# Designing a minibinder against Synechococcus thymidylate synthase

The target was thymidylate synthase from an unclassified Synechococcus, possibly a single domain of it.

Target sequence: MVDLLPPALADGSGGVSQVLEDRESALQRRRDAEVLLAQFVRGQMTRHYWGHFAASLEDLGLLTGEHLEARVERGDGYSRLWLMPRRGGEAFLADVRLRGDRLERRLCRGDASSAAQGPSLGCPAGWNEFAAEEISNTWN

Starting binder: VDDFLIDFRGEYEDEDGDTISFFPIPMDKDPFKKMSKKRLANFARDWADEYDLDPDKFIFFTDDGGIIRFTFDGNDFDIELDL

The predicted pose of the binder on its target:
Amino acid sequence: MVDLLPPALADGSGGVSQVLEDRESALQRRRDAEVLLAQFVRGQMTRHYWGHFAASLEDLGLLTGEHLEARVERGDGYSRLWLMPRRGGEAFLADVRLRGDRLERRLCRGDASSAAQGPSLGCPAGWNEFAAEEISNTWN
Amino acid sequence: VDDFLIDFRGEYEDEDGDTISFFPIPMDKDPFKKMSKKRLANFARDWADEYDLDPDKFIFFTDDGGIIRFTFDGNDFDIELDL
């Protein structure tokens, strides 16, 4: 974890207030995105066991917020959700795939500008994998 | 076969008093499908991994008429078909 406050903000000007608001907005978008990723994983897990992976968030009854553009990929034995920021910033990926007769999931986040097309397995280069248990166990 | 939502509704309270809730999950309903015991066990294990729970504490069963229910660690939950 890195300290996100740059030294230039130490002077306490009006720029500090705008930077703090931008950081809080980014953290809220991360929380919202990670909830959506968890909902996707759970929805696709259920869809697989009762049939086939869904082809879209709409088929799962899920909606992305205004800040992220969603793209669902579905192939033989896998599905992925990409959440890309409309205005730059942090992007997210959930990958749910069949390994043997069980499902395996992977959650990733990183800078949208460094997202590479088409790596089939693992997080994009420069992105970080994170654990789903960091997301609330709340019933919803 | 029409799409439908199955809503996992229920709460589990662990020994520390923390509530673990299962998410409502939209699902397709296939009227010709009941899960085999193996498939249901795999589902339970994948769900347990998602919630960091012991998969051996899940018990799934089906009532006459197709209602799927489960218990976790002795607590009752229902899987309801939302048609």
């Amino acid at each position: 974890m890195v300290d996100l406050l740059p030294p230039a903000l130490a002077d306490g000007s009006g720029g500090v207030s705008q930077v703090l608001e931008d950081r809080e907005s980014a953290l809220q978008r991360r929380r919202d995105a990670e909830v959506l990723l968890a909902q996707f994983v759970r929805g696709q897990m259920t869809r697989h066991y009762w049939g086939h992976f869904a082809a879209s968030l709409e088929d799962l009854g899920l909606l992305t917020g205004e800040h992220l553009e969603a793209r669902v990929e579905r192939g033989d034995g896998y599905s992925r959700l990409w959440l890309m920021p409309r205005r730059g910033g942090e992007a997210f990926l959930a990958d749910v795939r069949l390994r043997g007769d069980r499902l395996e999931r992977r959650l990733c986040r990183g800078d949208a500008s460094s997202a590479a097309q088409g790596p089939s397995l693992g997080c994009p280069a420069g992105w970080n994998e994170f654990a789903a248990e960091e997301i609330s166990n709340t019933w919803n | 076969v029409d799409d439908f939502l199955i809503d996992f509704r229920g709460e589990y309270e662990d020994e520390d008093g923390d509530t673990i809730s299962f998410f409502p999950i939209p699902m397709d309903k296939d009227p010709f499908k009941k899960m085999s015991k193996k498939r249901l066990a795999n589902f339970a294990r994948d769900w347990a991994d998602e919630y960091d729970l012991d998969p051996d504490k899940f018990i799934f069963f089906t009532d006459d008429g197709g209602i799927i229910r489960f218990t976790f660690d002795g607590n009752d939950f229902d899987i309801e078909l939302d048609l």

All structures here were modelled, and every effect on binding is a prediction drawn from them, not a measurement.

## The second helix and its neighbours

In terms of predicted binding, F23K/K38Q/R39H/W47D was a step backward from the starting binder. In that binder, F23 touched target N140, K38 paired with target D101, R39 hydrogen-bonded to the backbone of target H48 and Y49, and W47 rested on target M45. The variant had no reliable placement. Putting a charge against methionine was one plausible cost among several.

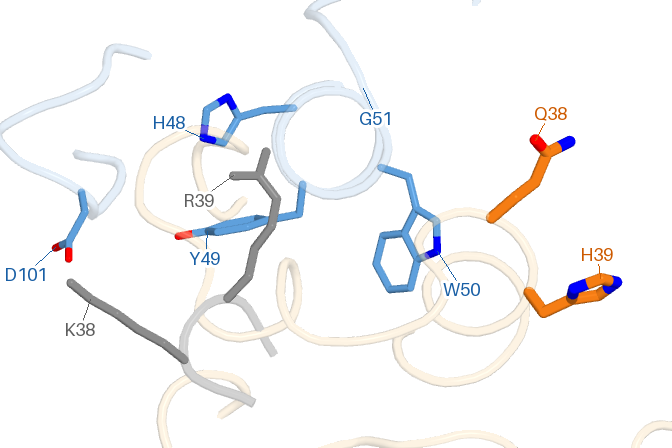
R39H and K38Q laid onto the earlier pose near target H48, Y49 and D101, with old side chains gray, new ones orange and target residues blue. Each close-up shows one of several predicted models, with close polar atoms joined by dashes; the text counts only contacts that most of the models share.

The D49S/E50A variant's predicted engagement with the target intensified, and it became the current lead. Binder D49 had formed a salt bridge with target R102, and E50 with target R42 and R105. With smaller side chains the binder shifted: the backbone of S49 hydrogen-bonded to R105, that of A50 to R42 and R105, and binder D52 picked up a salt bridge to R105. Trimming the pair perhaps let the helix end settle against these arginines, outweighing the lost bridges and a few contacts elsewhere.

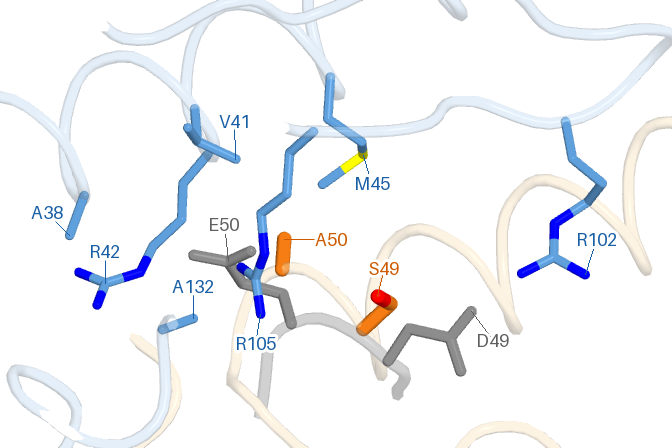
E50A and D49S near target R42, R102 and R105.

Variant R39D, modelled against the target, showed a loss in affinity. The lead's arginine had lain against target Y49 and hydrogen-bonded to the backbone of target H48. Aspartate is shorter and cannot donate that bond, which probably explains why this lone change left the docking uncertain.

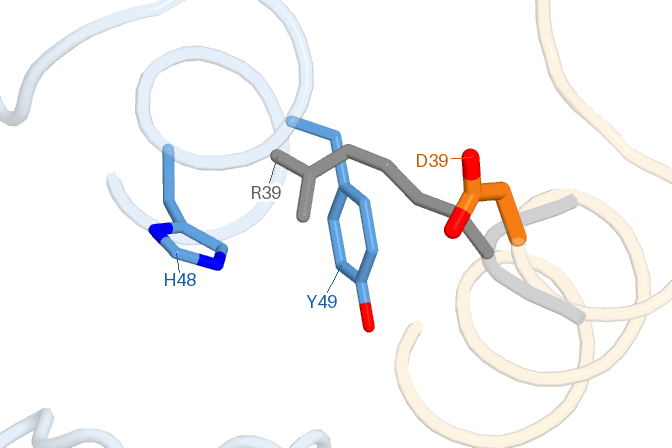
R39D beside target H48 and Y49.

D18M/D28E/R39S/A50R was expected to lower affinity sharply, and no dependable complex emerged. Binder D18 had no steady contact, while D28 bonded through its backbone to target W50. Serine gave up the reach of binder R39, and A50R put a long, positive side chain beside target R42 and R105. Either could have hurt.

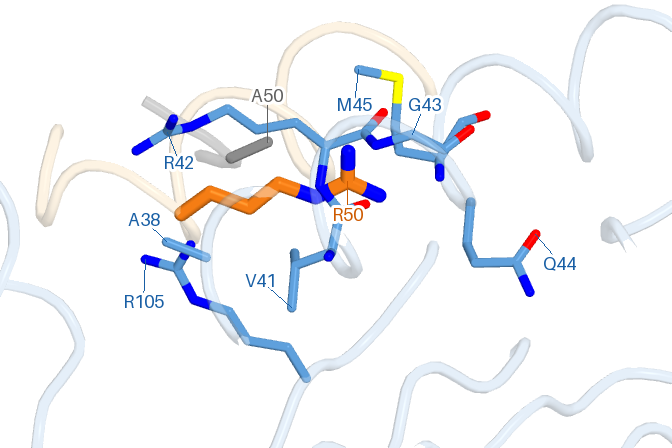
A50R laid onto the earlier pose near target R42, M45 and R105.

## Around target Y49, R102 and R105

For predicted binding, D14Q/D46F/S49Q was a large step backward from the current lead, with no clear docking. Binder D14 made no lasting contact and S49 used its backbone, but D46 had hydrogen bonds to target Y49 and the backbone of target L103, plus a salt bridge to target R102. Phenylalanine could supply none of these, making it the likeliest cause.

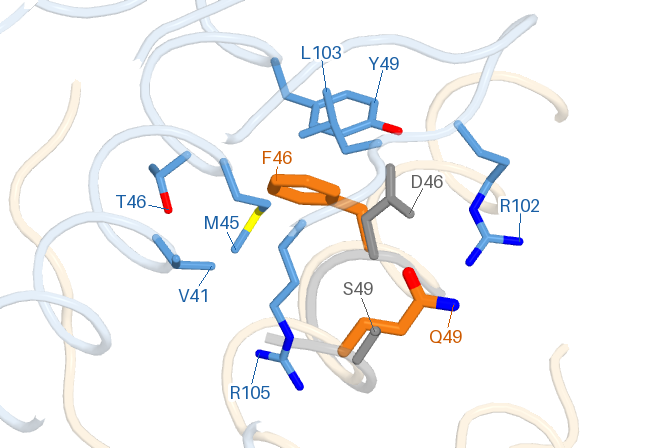
D46F and S49Q laid onto the earlier pose near target Y49, R102, L103 and R105.

With D14T/D46Q, modelled engagement faded badly and the binder's position became uncertain. Glutamine can hydrogen-bond, but it is neutral and longer than the aspartate that had fitted among target Y49, R102 and L103. Since binder D14 had no steady contact, this pointed to position 46, though an effect of D14T on the fold remained possible.

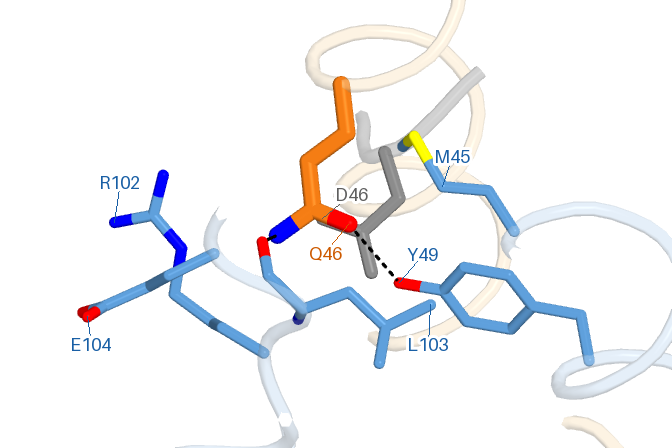
D46Q near target Y49, R102 and L103.

Variant D28E/D46N/S49N showed a large predicted loss in affinity and could not be placed reliably. Binder D28 and S49 had bonded to target W50 and R105 through backbone atoms, which the changes left available in principle. Asparagine at 46 kept aspartate's size without its charge, hinting that shape alone was insufficient beside target R102.

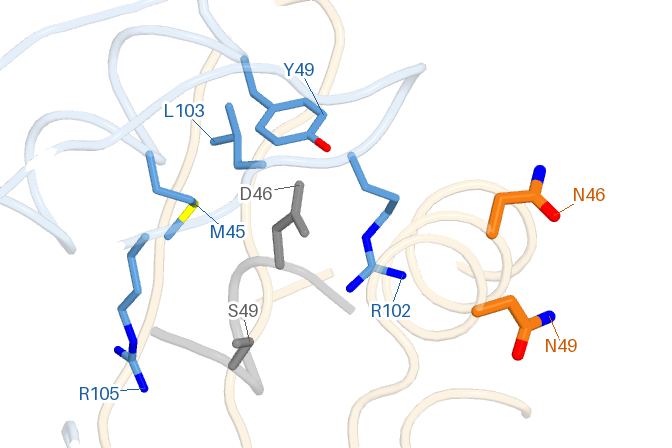
D46N and S49N laid onto the earlier pose near target Y49, R102 and R105.

M27E/R45E/D52S was expected to weaken binding greatly, and gave no trustworthy complex. M27E put a charge where methionine had touched target T46 and W50, and D52S removed the salt bridge to target R105. Binder R45 had lain against the like-charged target R102, so glutamate looked attractive there, but any benefit was hidden in this combination.

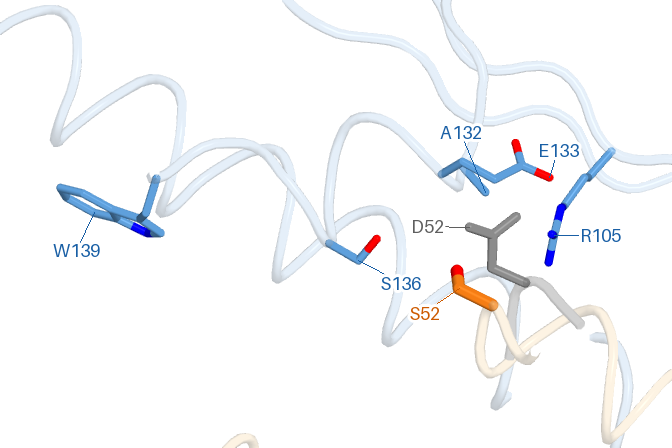
D52S near target R105, A132, E133 and S136.

In the binding prediction, R45F/A50E fell far behind the current lead and lacked a convincing placement. Phenylalanine replaced the binder arginine alongside target R102, while glutamate returned to position 50, where alanine sat against target R42. The starting binder had accommodated that glutamate, so R45F may have contributed, or the shifted helix may no longer have had room for it.

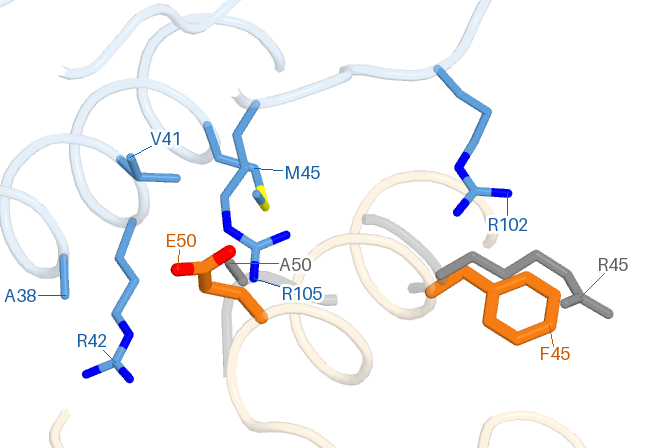
A50E and R45F near target R42, R102 and R105.

The R45Q/D46K variant's computed engagement dropped steeply, leaving its docking unresolved. R45Q removed a positive charge near target R102, but D46K introduced another in place of R102's salt-bridge partner. Repulsion, together with loss of the aspartate's bonds to target Y49 and L103, was a reasonable explanation.

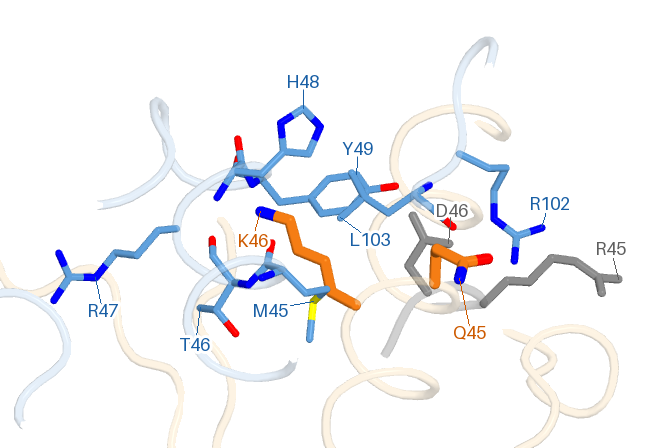
D46K and R45Q laid onto the earlier pose near target Y49, R102 and L103.

## Target W50 and the surrounding surface

Variant I6M/M27F/F32L/Y51W brought a predicted gain in affinity and became the current lead. Binder F27 kept methionine's contacts with target T46 and W50 and added target R47. Binder residue 6 moved from W50 to T46, L32 stayed against W50, and W51 reached target W139 while keeping target R42. As the binder shifted, its D7 gained a hydrogen bond to target Q39 and its D52 lost the bridge to target R105. Better nonpolar packing may have helped, but no single change could be credited.

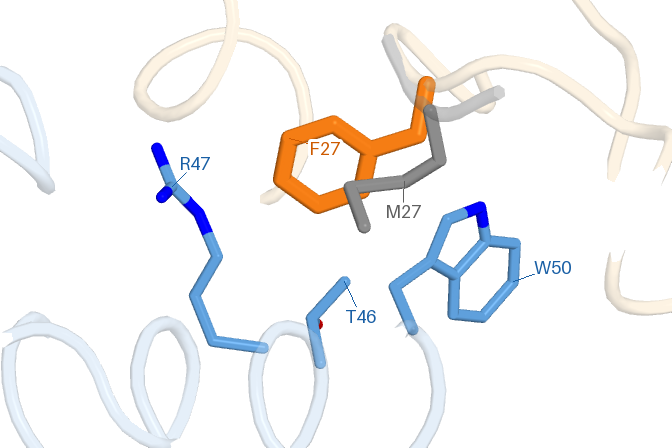
M27F beside target T46, R47 and W50.

D3G/I25V/F43L/D46F was expected to cut affinity severely, and no reliable arrangement was found. Binder D3 had paired with target R47, I25 only grazed target W50, and F43 nestled among target M45, Y49 and W50. The design thus removed a salt bridge, shrank a central hydrophobic side chain and again sacrificed the polar network of binder D46.

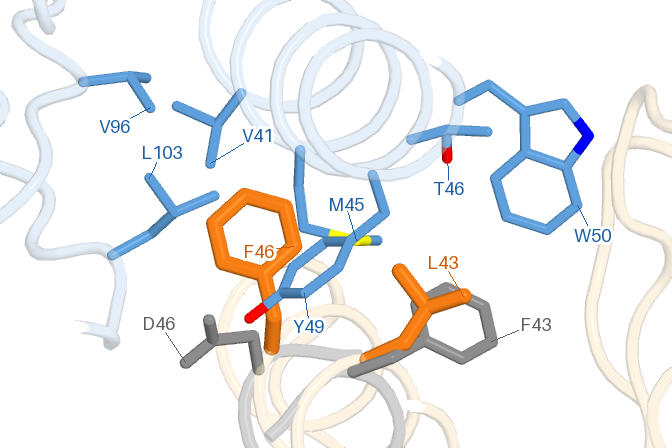
D46F and F43L laid onto the earlier pose near target M45, Y49, W50 and L103.

For predicted binding, N42E alone was a major step backward, with no credible docking. Binder N42 had lain against target Y49 and R102 and hydrogen-bonded to both the side chain and backbone of target D101. Glutamate probably fitted poorly because it is longer, lacks the amide donor and brings a negative charge to D101.

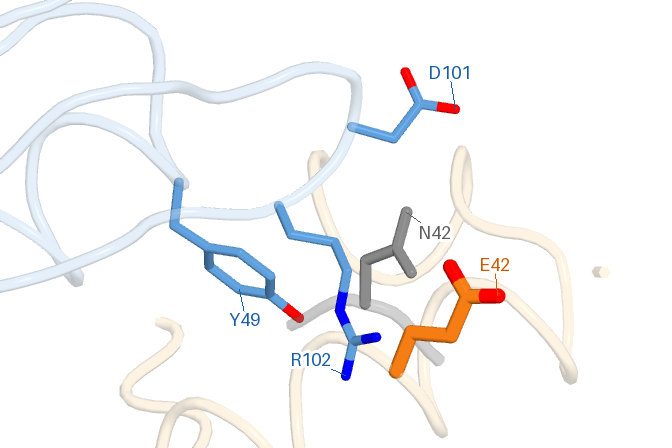
N42E near target Y49, D101 and R102.

## The helix end and the edges of the interface

The W51Y variant's modelled engagement intensified, and this return to tyrosine became the current lead. Both rings touched target R42 and W139, so local contacts did not explain the gain. The binder shifted, bringing its F4 onto target R47 and W50 and its P26 onto W50, while its D7 lost target Q39 and its F27 left target T46 and R47. The result suggested that the earlier gain with Y51W had come from the accompanying changes.

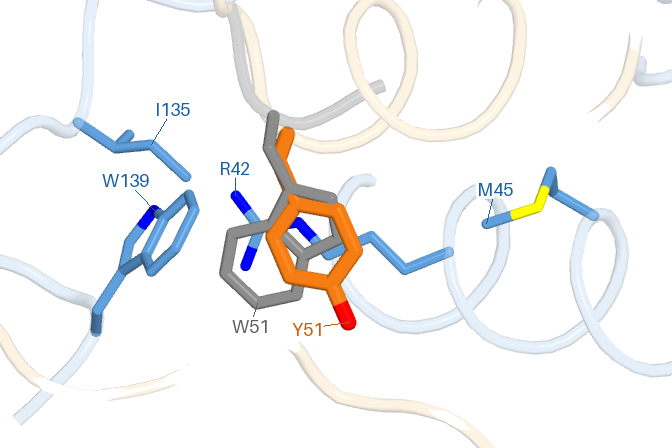
W51Y near target R42 and W139.

Variant P31Y/R45K/D46Q showed a heavy predicted loss in affinity, and its placement was unreliable. Tyrosine added bulk where binder P31 touched target W50, while lysine preserved the charge beside target R102. D46Q again removed the carboxylate serving target Y49, R102 and L103, consistent with the other designs altered there.

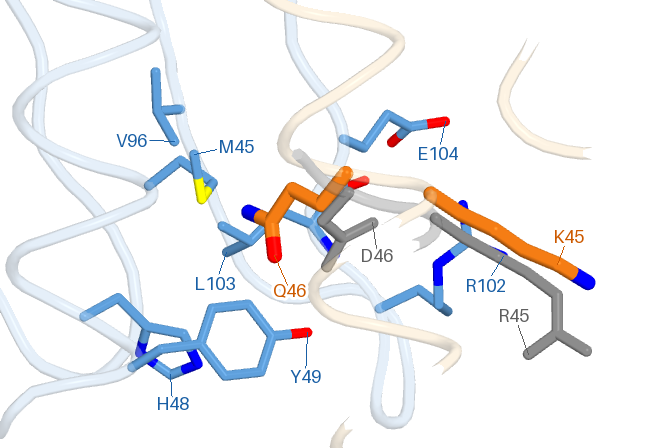
D46Q and R45K laid onto the earlier pose near target Y49, R102 and L103.

F22Y/D28F/D52E was expected to reduce affinity greatly and yielded no well-defined complex. In the current lead, binder F22 touched target W139, D28 bonded through its backbone to target W50, and D52 bridged target R42 and R105. Two changes were conservative and the third affected a backbone contact, so the size of the loss had no clear explanation.

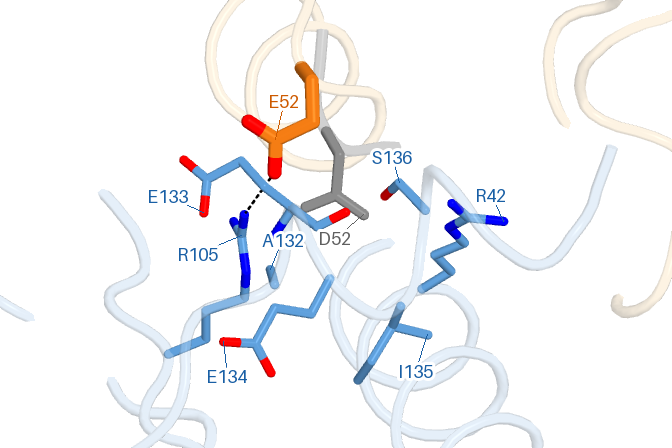
D52E near target R42, R105 and E133.

In terms of predicted binding, P24Y/K38Q/W47V improved on the current lead and was carried forward. Binder position 24 had no steady contact before or after, Q38 gave up the salt bridge to target D101, and V47 kept tryptophan's contact with target M45. Binder F27 gained contacts with target T46 and W50 as P26 lost them, and the backbone of binder F43 bonded to target Y49. A compact hydrophobic residue may suit M45 better than the aspartate tried earlier, though neither was tested alone.

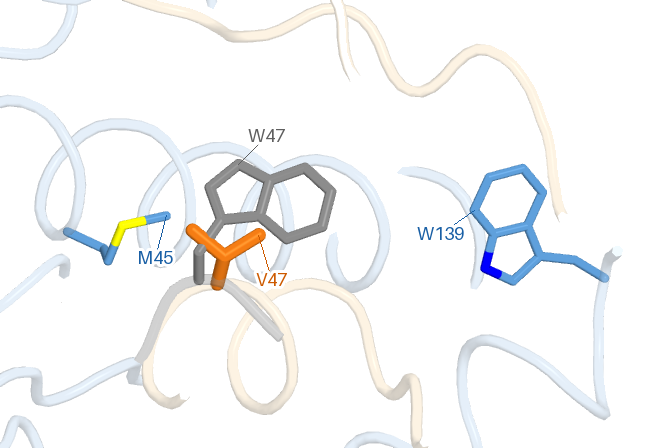
W47V near target M45 and W139.

## What the target asks of a binder

That last design was the best overall, with a confidently modelled interface and far better predicted binding than the start. It carried I6M/P24Y/M27F/F32L/K38Q/W47V/D49S/E50A.

Final binder: VDDFLMDFRGEYEDEDGDTISFFYIPFDKDPLKKMSKQRLANFARDVASAYDLDPDKFIFFTDDGGIIRFTFDGNDFDIELDL

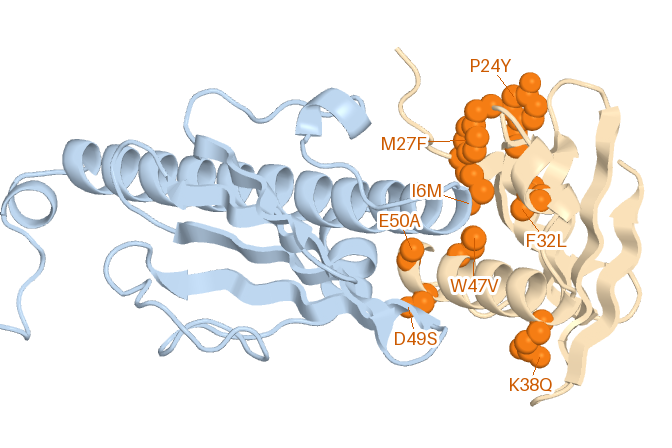
The final complex, with the target pale blue, the binder pale orange and side chains that differ from the start as orange spheres.

The predictions favored a precise polar centre on the binder's second helix: aspartate at 46 for target Y49, R102 and L103, asparagine at 42 for target D101, and arginine at 39 along Y49. Acidic replacements at 39 and 42 each lowered predicted binding on their own. Every design replacing D46 fared far worse, though always with other changes. The same held for binder R45, so its like charge beside R102 was not a demonstrated liability.

Around that centre, the models favored nonpolar cover for target W50 from binder F4, F27, P31, L32 and F43, with F43 and V47 against target M45. At the helix end, they preferred small residues at binder positions 49 and 50, with the backbone bonding to target R42 and R105, and tyrosine over tryptophan at 51. The salt bridges from binder positions 38, 49 and 50 appeared dispensable. The predictions argued against disturbing N42 or D46 and, more tentatively, against long side chains at 49 and 50 or charges facing target M45 and W50.